The chemical problem at this site was to cover a greasy patch with a polar, largely acidic rim. Leucine, isoleucine, proline and valine side chains from two helices and the nearby loops lay among aspartates and glutamates. A binder had to bury the nonpolar groups without stranding the charges and backbone carbonyls beside them. The target was a heavy-metal-associated domain-containing protein from Verrucomicrobiota, possibly just one domain of it, and the binder was a 113-residue nanobody.

Target sequence: MMIEIEVYAPGLRAESRLLELRGQMDLIPQVRYKVDTHHELVYFELDEPTEVSMKDVMEVFTNIGLQPRLVGQVPEELV

Starting nanobody: QVQLQESGGGLVQAGGSLRLSCAASGNISSILGLGWYRQAPGKEREFVAAISRGGSTNYADSVKGRFTISRDNAKNTVYLQMNSLKPEDTAVYYCASPLPPYWGQGTQVTVSS

All structures and outcomes here were computed, with binding predicted from a model's rating of the interface and never measured. Residues are numbered sequentially along each chain, without an antibody numbering scheme.

At the start, the binder's Leu32 in CDR1 and Pro98 and Leu99 in CDR3 gathered around target Ile28. Framework Tyr37 and Phe47 met the helix bearing target Gly23, Asp26 and Leu27, while CDR2 lay over target Pro29. Each round was compared with the reference, the best design up to that point.

## Round 1: CDR2

S52T, G54S and N58T together were predicted to weaken binding greatly. In the reference, Ser52 and Asn58 rested on target Pro29, Asn58 hydrogen-bonded to the backbone of target Asp26, and the Gly54 backbone bonded to target Glu51. The variant could not be placed with confidence. Branched threonines may have fitted poorly around the proline, but no single swap could be blamed.

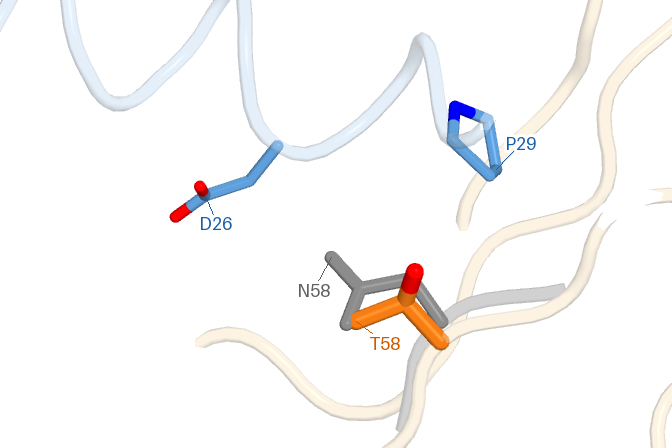
N58T near target Asp26 and Pro29, with the variant laid onto the earlier pose, the old side chain gray, the new one orange and target residues blue. Throughout, dashed lines are the polar contacts of just the one model drawn; a bond that most other predictions lack is treated as absent in the text.

## Round 2: CDR1 and CDR2

With L32N and G54H, predicted affinity fell sharply. Leu32 had lain against target Ile28 and Asp56, and Gly54 beside target Glu51. No reliable pose emerged. A polar amide would be a poor partner for isoleucine, though the histidine could also have contributed.

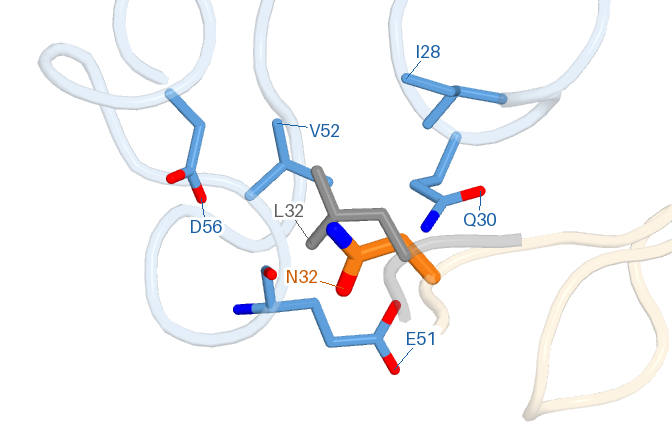
L32N among target Ile28, Gln30, Glu51, Val52 and Asp56.

## Round 3: position 56

S56R, in CDR2, was predicted to strengthen binding and became the reference. Serine had only touched target Pro29. Arginine kept that contact and reached target Asp47 to form a salt bridge. The new ion pair probably outweighed both the nearby positive charge of target Arg32 and the loss of the binder's Ala50 and Ala96 contacts.

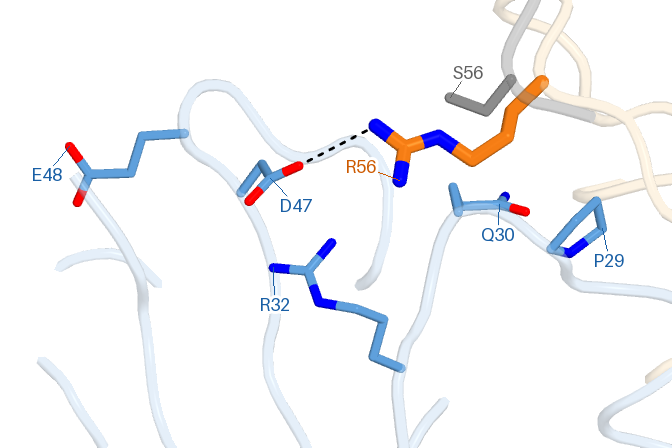
S56R with target Pro29, Arg32 and Asp47.

## Round 4: all three CDRs

Predicted affinity rose with S29N, G54R and L99V, and all three were carried forward. Binder position 29 made no steady contact before or after. Gly54 had by then only grazed target Glu51, whereas Arg54 lay against it and formed a salt bridge with target Glu48, although the binder's Arg53 lost its own bridge to Glu51. The shorter Val99 gave up target Ile28 and Asp56, kept Glu59 and Val60, and gained a backbone hydrogen bond to Gln24. Either the added charge or the reseated CDR3 could have helped.

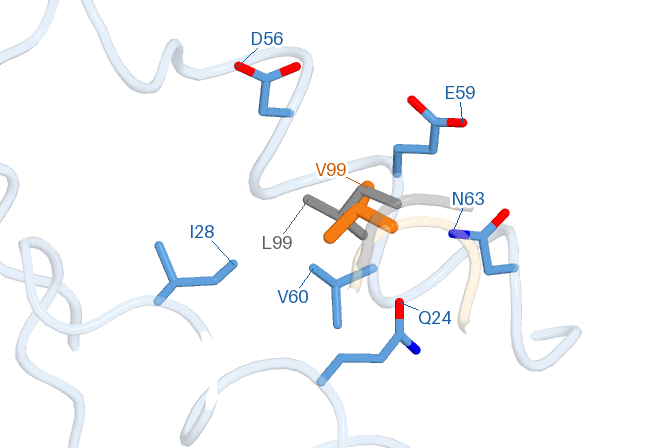
L99V with target Gln24, Ile28, Asp56, Glu59 and Val60.

## Round 5: positions 53 and 101

The pair R53K and P101Q was inferior by the score. Lys53 in CDR2 sat more closely against target Glu51 than arginine had. In CDR3, however, Pro101 had rested on target Gln24, and glutamine merely brushed target Leu27. The binder's Pro98 also left Gln24, so a loosened CDR3 was a plausible cause.

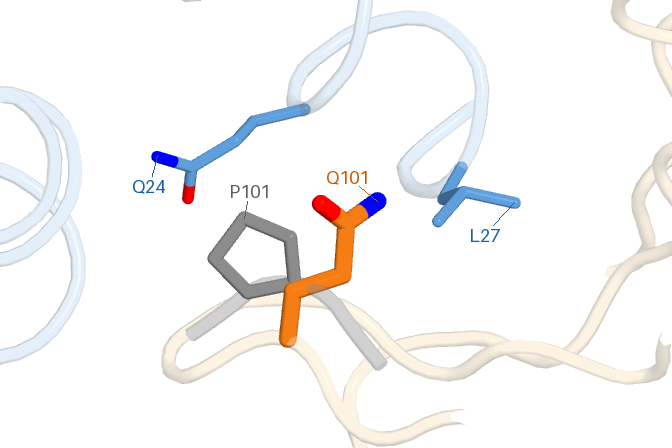
P101Q near target Gln24 and Leu27.

## Round 6: position 101

P101A alone was predicted to weaken binding. Alanine still touched target Gln24, so the contacts did not explain the loss. Proline restricts backbone rotation, and its ring may have held CDR3 in a suitable shape.

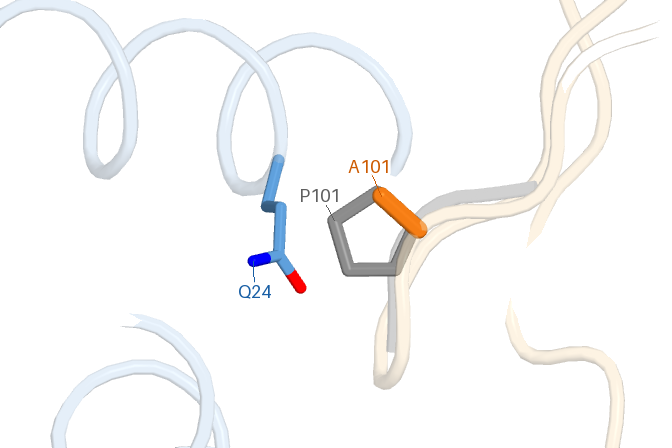
P101A beside target Gln24.

## Round 7: positions 32, 54 and 101

Combining L32I, R54K and P101Y lowered predicted affinity. Ile32 kept leucine's contacts, which now included target Val52. Lys54 touched target Glu51 and bonded to it through the backbone, but lacked arginine's salt bridge to target Glu48. Tyr101 extended from target Gln24 to Asn63, while the binder's Val99 lost its hydrogen bond to Gln24. The costs of the three swaps could not be separated.

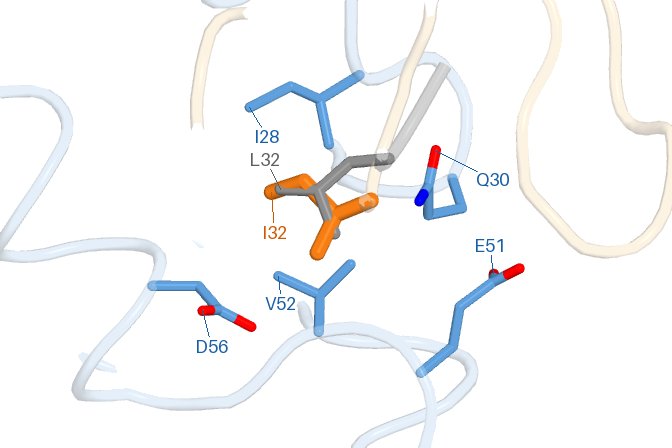
L32I with target Ile28, Gln30, Val52 and Asp56.

## Round 8: position 52

S52T by itself was far inferior by the score. Serine had only skimmed target Pro29, Gln30 and Glu51, and threonine pressed against the first two. Meanwhile the binder's Leu32 lost its backbone bond to target Gln30, Ala50 left target Pro29, and Pro98 left target Ile28. The extra methyl group apparently acted as a wedge, which may also help explain round 1.

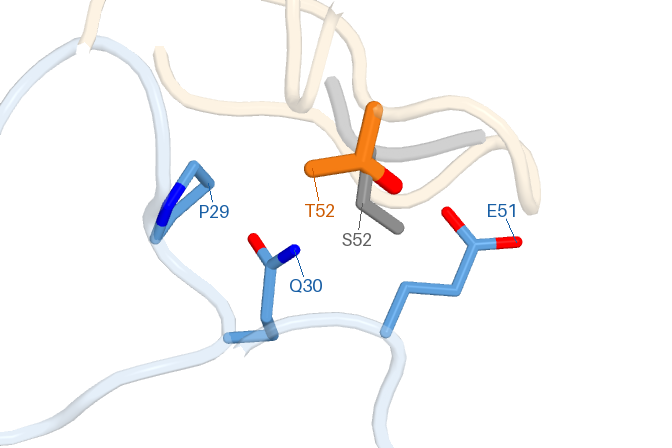
S52T against target Pro29, Gln30 and Glu51.

## Round 9: positions 52 and 56

A large fall in predicted affinity followed S52Q and R56M. The model found no dependable arrangement for the complex. Neutral methionine could not replace the salt bridge from Arg56 to target Asp47, and glutamine added bulk where serine had lightly met the target loop. Either might have been enough.

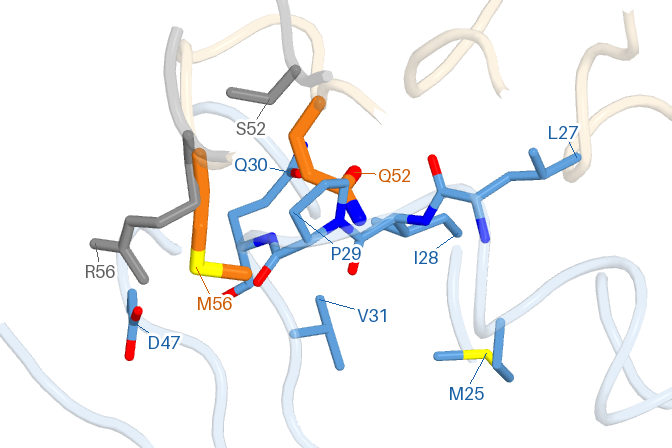
R56M and S52Q near target Pro29, Gln30 and Asp47, with the variant laid onto the earlier pose.

## Round 10: position 52

S52Y was predicted to weaken binding severely. The light contacts of serine with target Pro29, Gln30 and Glu51 gave way to an uncertain pose. Since even threonine had been costly, there was probably no room for an aromatic ring.

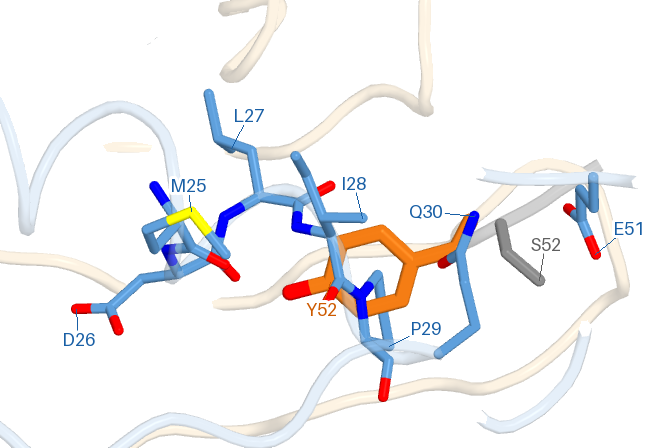
S52Y near target Pro29, Gln30 and Glu51, with the variant laid onto the earlier pose.

## Round 11: positions 52 and 54

S52G with R54S was superior by the score, and the pair entered the reference. Gly52 only grazed target Pro29 and Gln30. Ser54 gave up arginine's salt bridge to target Glu48 and lay loosely near Gln30, Glu48 and Glu51. With no contact gained, the interface offered no direct explanation. Removing the side chain at 52 may have let CDR2 settle more comfortably, although that swap was not tested alone.

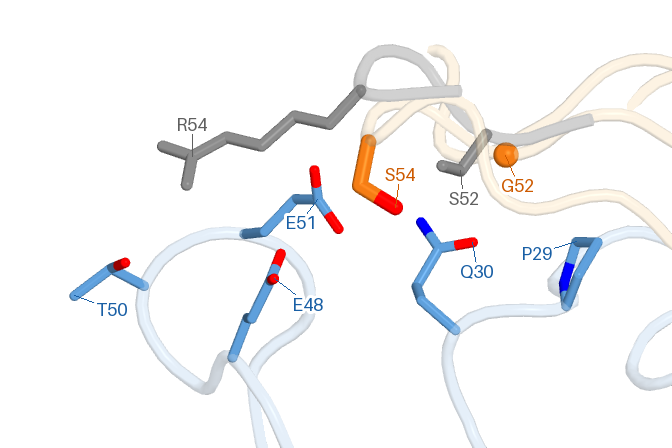
R54S and S52G near target Pro29, Gln30, Glu48 and Glu51.

## Round 12: positions 34, 54 and 101

Predicted affinity dropped steeply with L34M, S54R and P101Y. Met34 in CDR1, like leucine, scarcely reached target Leu27. Arg54 lay against target Glu51 without bridging to Glu48. As in round 7, Tyr101 reached target Asn63 and the binder's Pro98 gained a backbone bond there, while Val99 lost its bond to target Gln24. The recurrence pointed to tyrosine as the source of that shift.

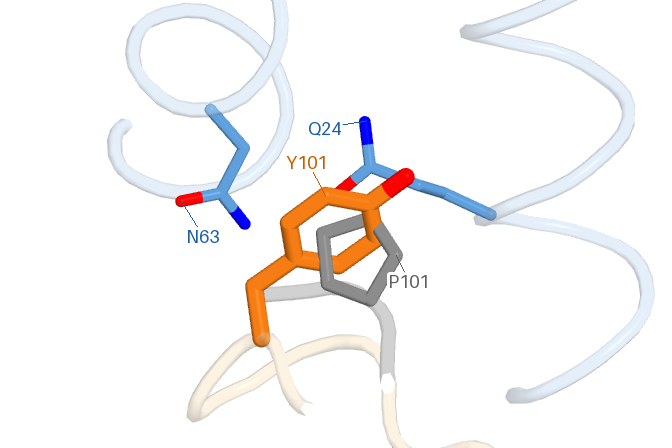
P101Y with target Gln24 and Asn63.

## Round 13: position 101

On its own, P101Y was predicted to weaken binding greatly. The same exchange of backbone bonds appeared, from target Gln24 to Asn63. The binder's Tyr37 also stopped resting on target Gly23, and Ala50 on target Pro29. Tyrosine touched more of the target than proline had, but seemingly disturbed the fit elsewhere, and this swap could account for the loss in round 12.

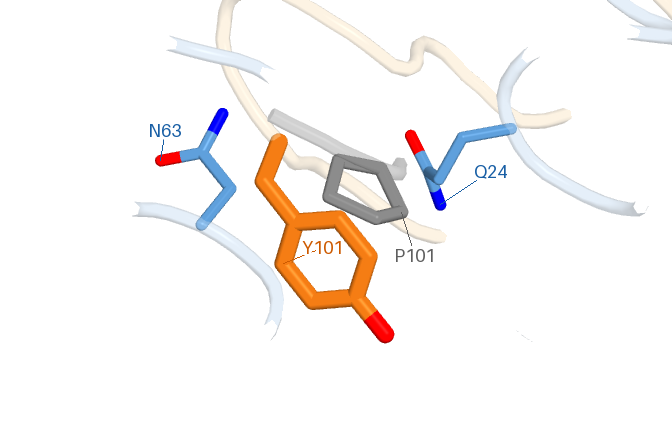
P101Y, as a lone swap, beside target Gln24 and Asn63.

## Round 14: positions 33 and 101

G33S with P101Y was inferior by the score. Gly33 in CDR1 had hardly touched target Leu27, whereas serine hydrogen-bonded to its backbone. Tyr101 left target Gln24 for Asn63, and the binder's Ala50 and Asn58 no longer lay on target Pro29. The loss was milder than with tyrosine alone, so serine may have compensated in part.

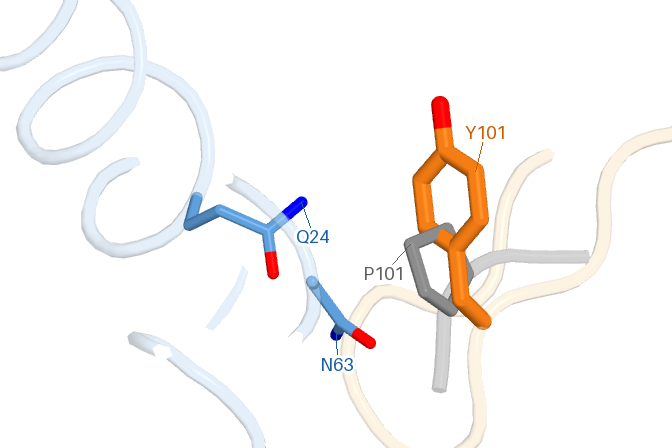
P101Y near target Gln24 and Asn63, with the old binder laid onto the new pose.

## Round 15: positions 32 and 33

Predicted affinity fell with L32I and G33S. Ile32 kept leucine's target partners, and Ser33 again bonded to the backbone of target Leu27. However, the binder's Arg53 lost its bond to the backbone of target Glu51, Tyr37 eased off target Gly23, and Pro98 left target Gln24. The new hydrogen bond apparently did not repay these small displacements.

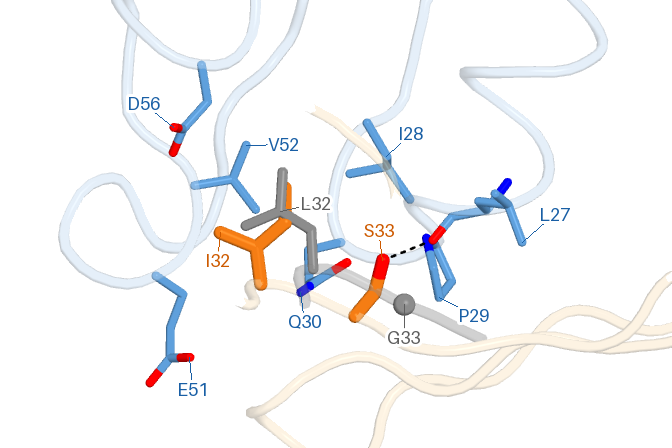
L32I and G33S with target Leu27, Ile28, Gln30, Val52 and Asp56.

## Round 16: positions 32 and 101

Pairing L32I with P101Y was predicted to weaken binding. Isoleucine again matched leucine's contacts. Tyrosine added target Asn63, while Val99 lost its bond to target Gln24. The binder's Phe47 gained target Leu27 and Ser54 gained target Gln30, perhaps explaining why the loss was smaller than with tyrosine alone.

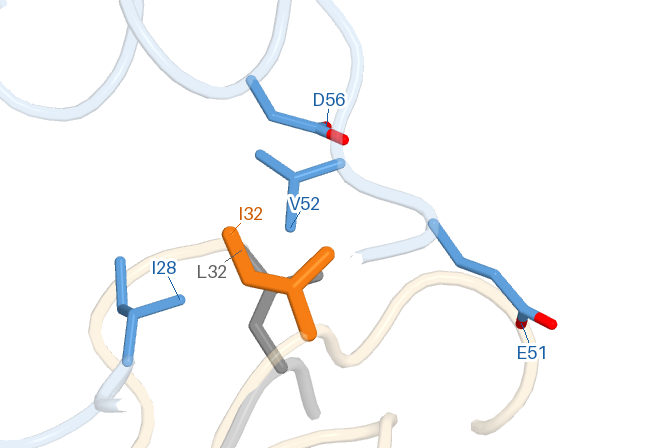
L32I with target Ile28, Val52 and Asp56.

## Round 17: position 32

L32W was far inferior by the score. Tryptophan met the same target residues as leucine, Ile28, Val52 and Asp56, and kept the backbone bond to Gln30. Elsewhere, the binder's Tyr37, Ala50 and Arg53 each lost an interaction. The large indole probably propped the two surfaces apart.

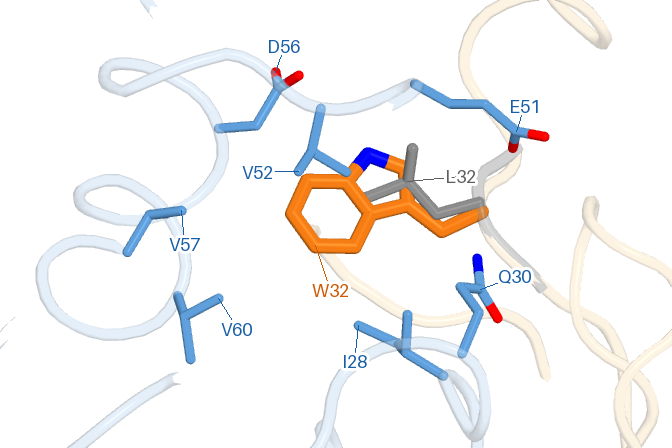
L32W among target Ile28, Gln30, Val52 and Asp56.

## Round 18: positions 34 and 54

L34M and S54R left predicted affinity essentially unchanged, and the reference was kept. Met34 remained at the fringe of target Leu27. Arg54 restored the salt bridge to target Glu48, while the binder's Leu32 lost touch with target Val52. Unless the swaps offset each other, that bridge was worth little, which would make Gly52 the likelier source of the gain in round 11.

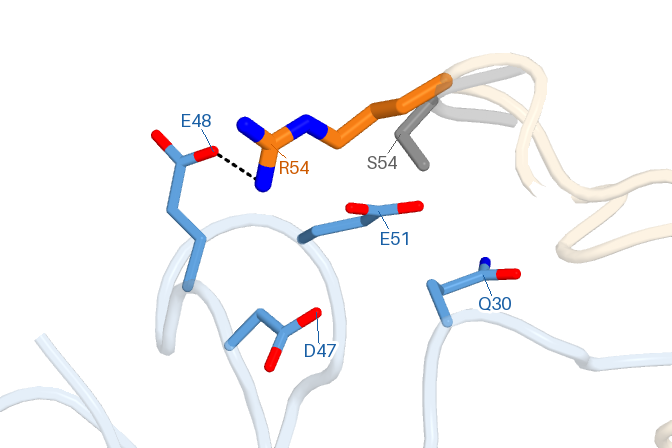
S54R with target Glu48 and Glu51.

## Round 19: positions 34, 52 and 98

L34Y, G52Y and P98H brought a steep decline in predicted affinity. In the reference, Leu34 had grazed target Leu27, Gly52 had grazed target Pro29 and Gln30, and Pro98 had nestled against target Gln24, Leu27 and Ile28. With three aromatic rings introduced, no convincing pose was found. Tyrosine at 52 had already been costly alone, so little could be inferred about the other two swaps.

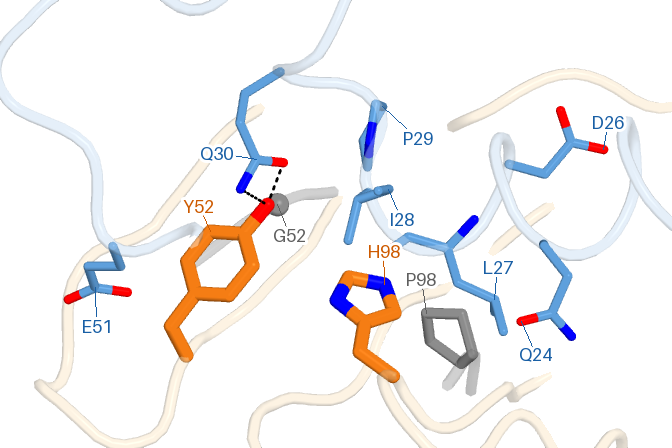
P98H and G52Y near target Gln24, Leu27, Ile28, Pro29 and Gln30, with the variant's new side chains shown.

## The resulting design

The best design overall came from round 11 and differed from the start by S29N, S52G, G54S, S56R and L99V. It was far superior to the start by the score, with a moderately confident predicted interface.

Final nanobody: QVQLQESGGGLVQAGGSLRLSCAASGNINSILGLGWYRQAPGKEREFVAAIGRSGRTNYADSVKGRFTISRDNAKNTVYLQMNSLKPEDTAVYYCASPVPPYWGQGTQVTVSS

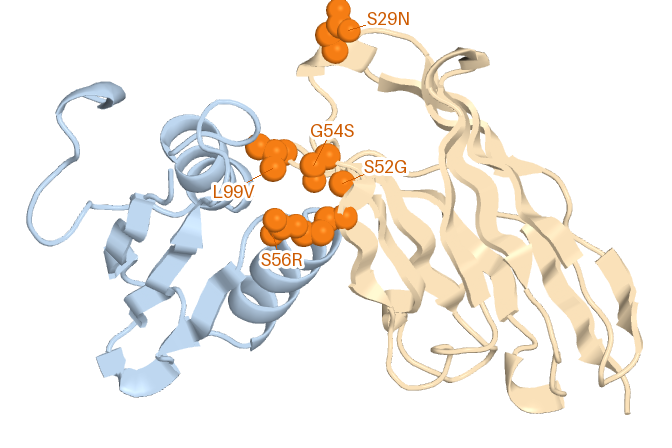
The whole final complex, with the target pale blue, the binder pale orange and the side chains that differ from the start as orange spheres.

## What the target wanted

The predictions favored a close, compact cover over target Leu27, Ile28 and Pro29. Binder position 32 suited a medium aliphatic side chain: tryptophan was costly, and no combination containing isoleucine or asparagine matched leucine. Tyr37, Phe47, Ala50, Asn58 and Pro98 supplied much of the remaining cover, with Tyr37 and Asn58 also bonding to the target backbone, though none was varied alone. In CDR3, the favored designs had Val99 against target Glu59 and Val60, and Pro101 beside target Gln24. Every variant lacking that proline fared worse, whether the replacement was small or large.

At the acidic rim, the clearest predicted gain came from Arg56 reaching target Asp47. Arg53 lay against target Glu51, while position 54 accepted either serine or arginine, so not every available salt bridge paid. Position 52 was best kept to glycine or serine. Above all, the predictions argued against added bulk at 32, 52 and 101, where a larger side chain could keep or gain local contacts while the rest of the interface loosened.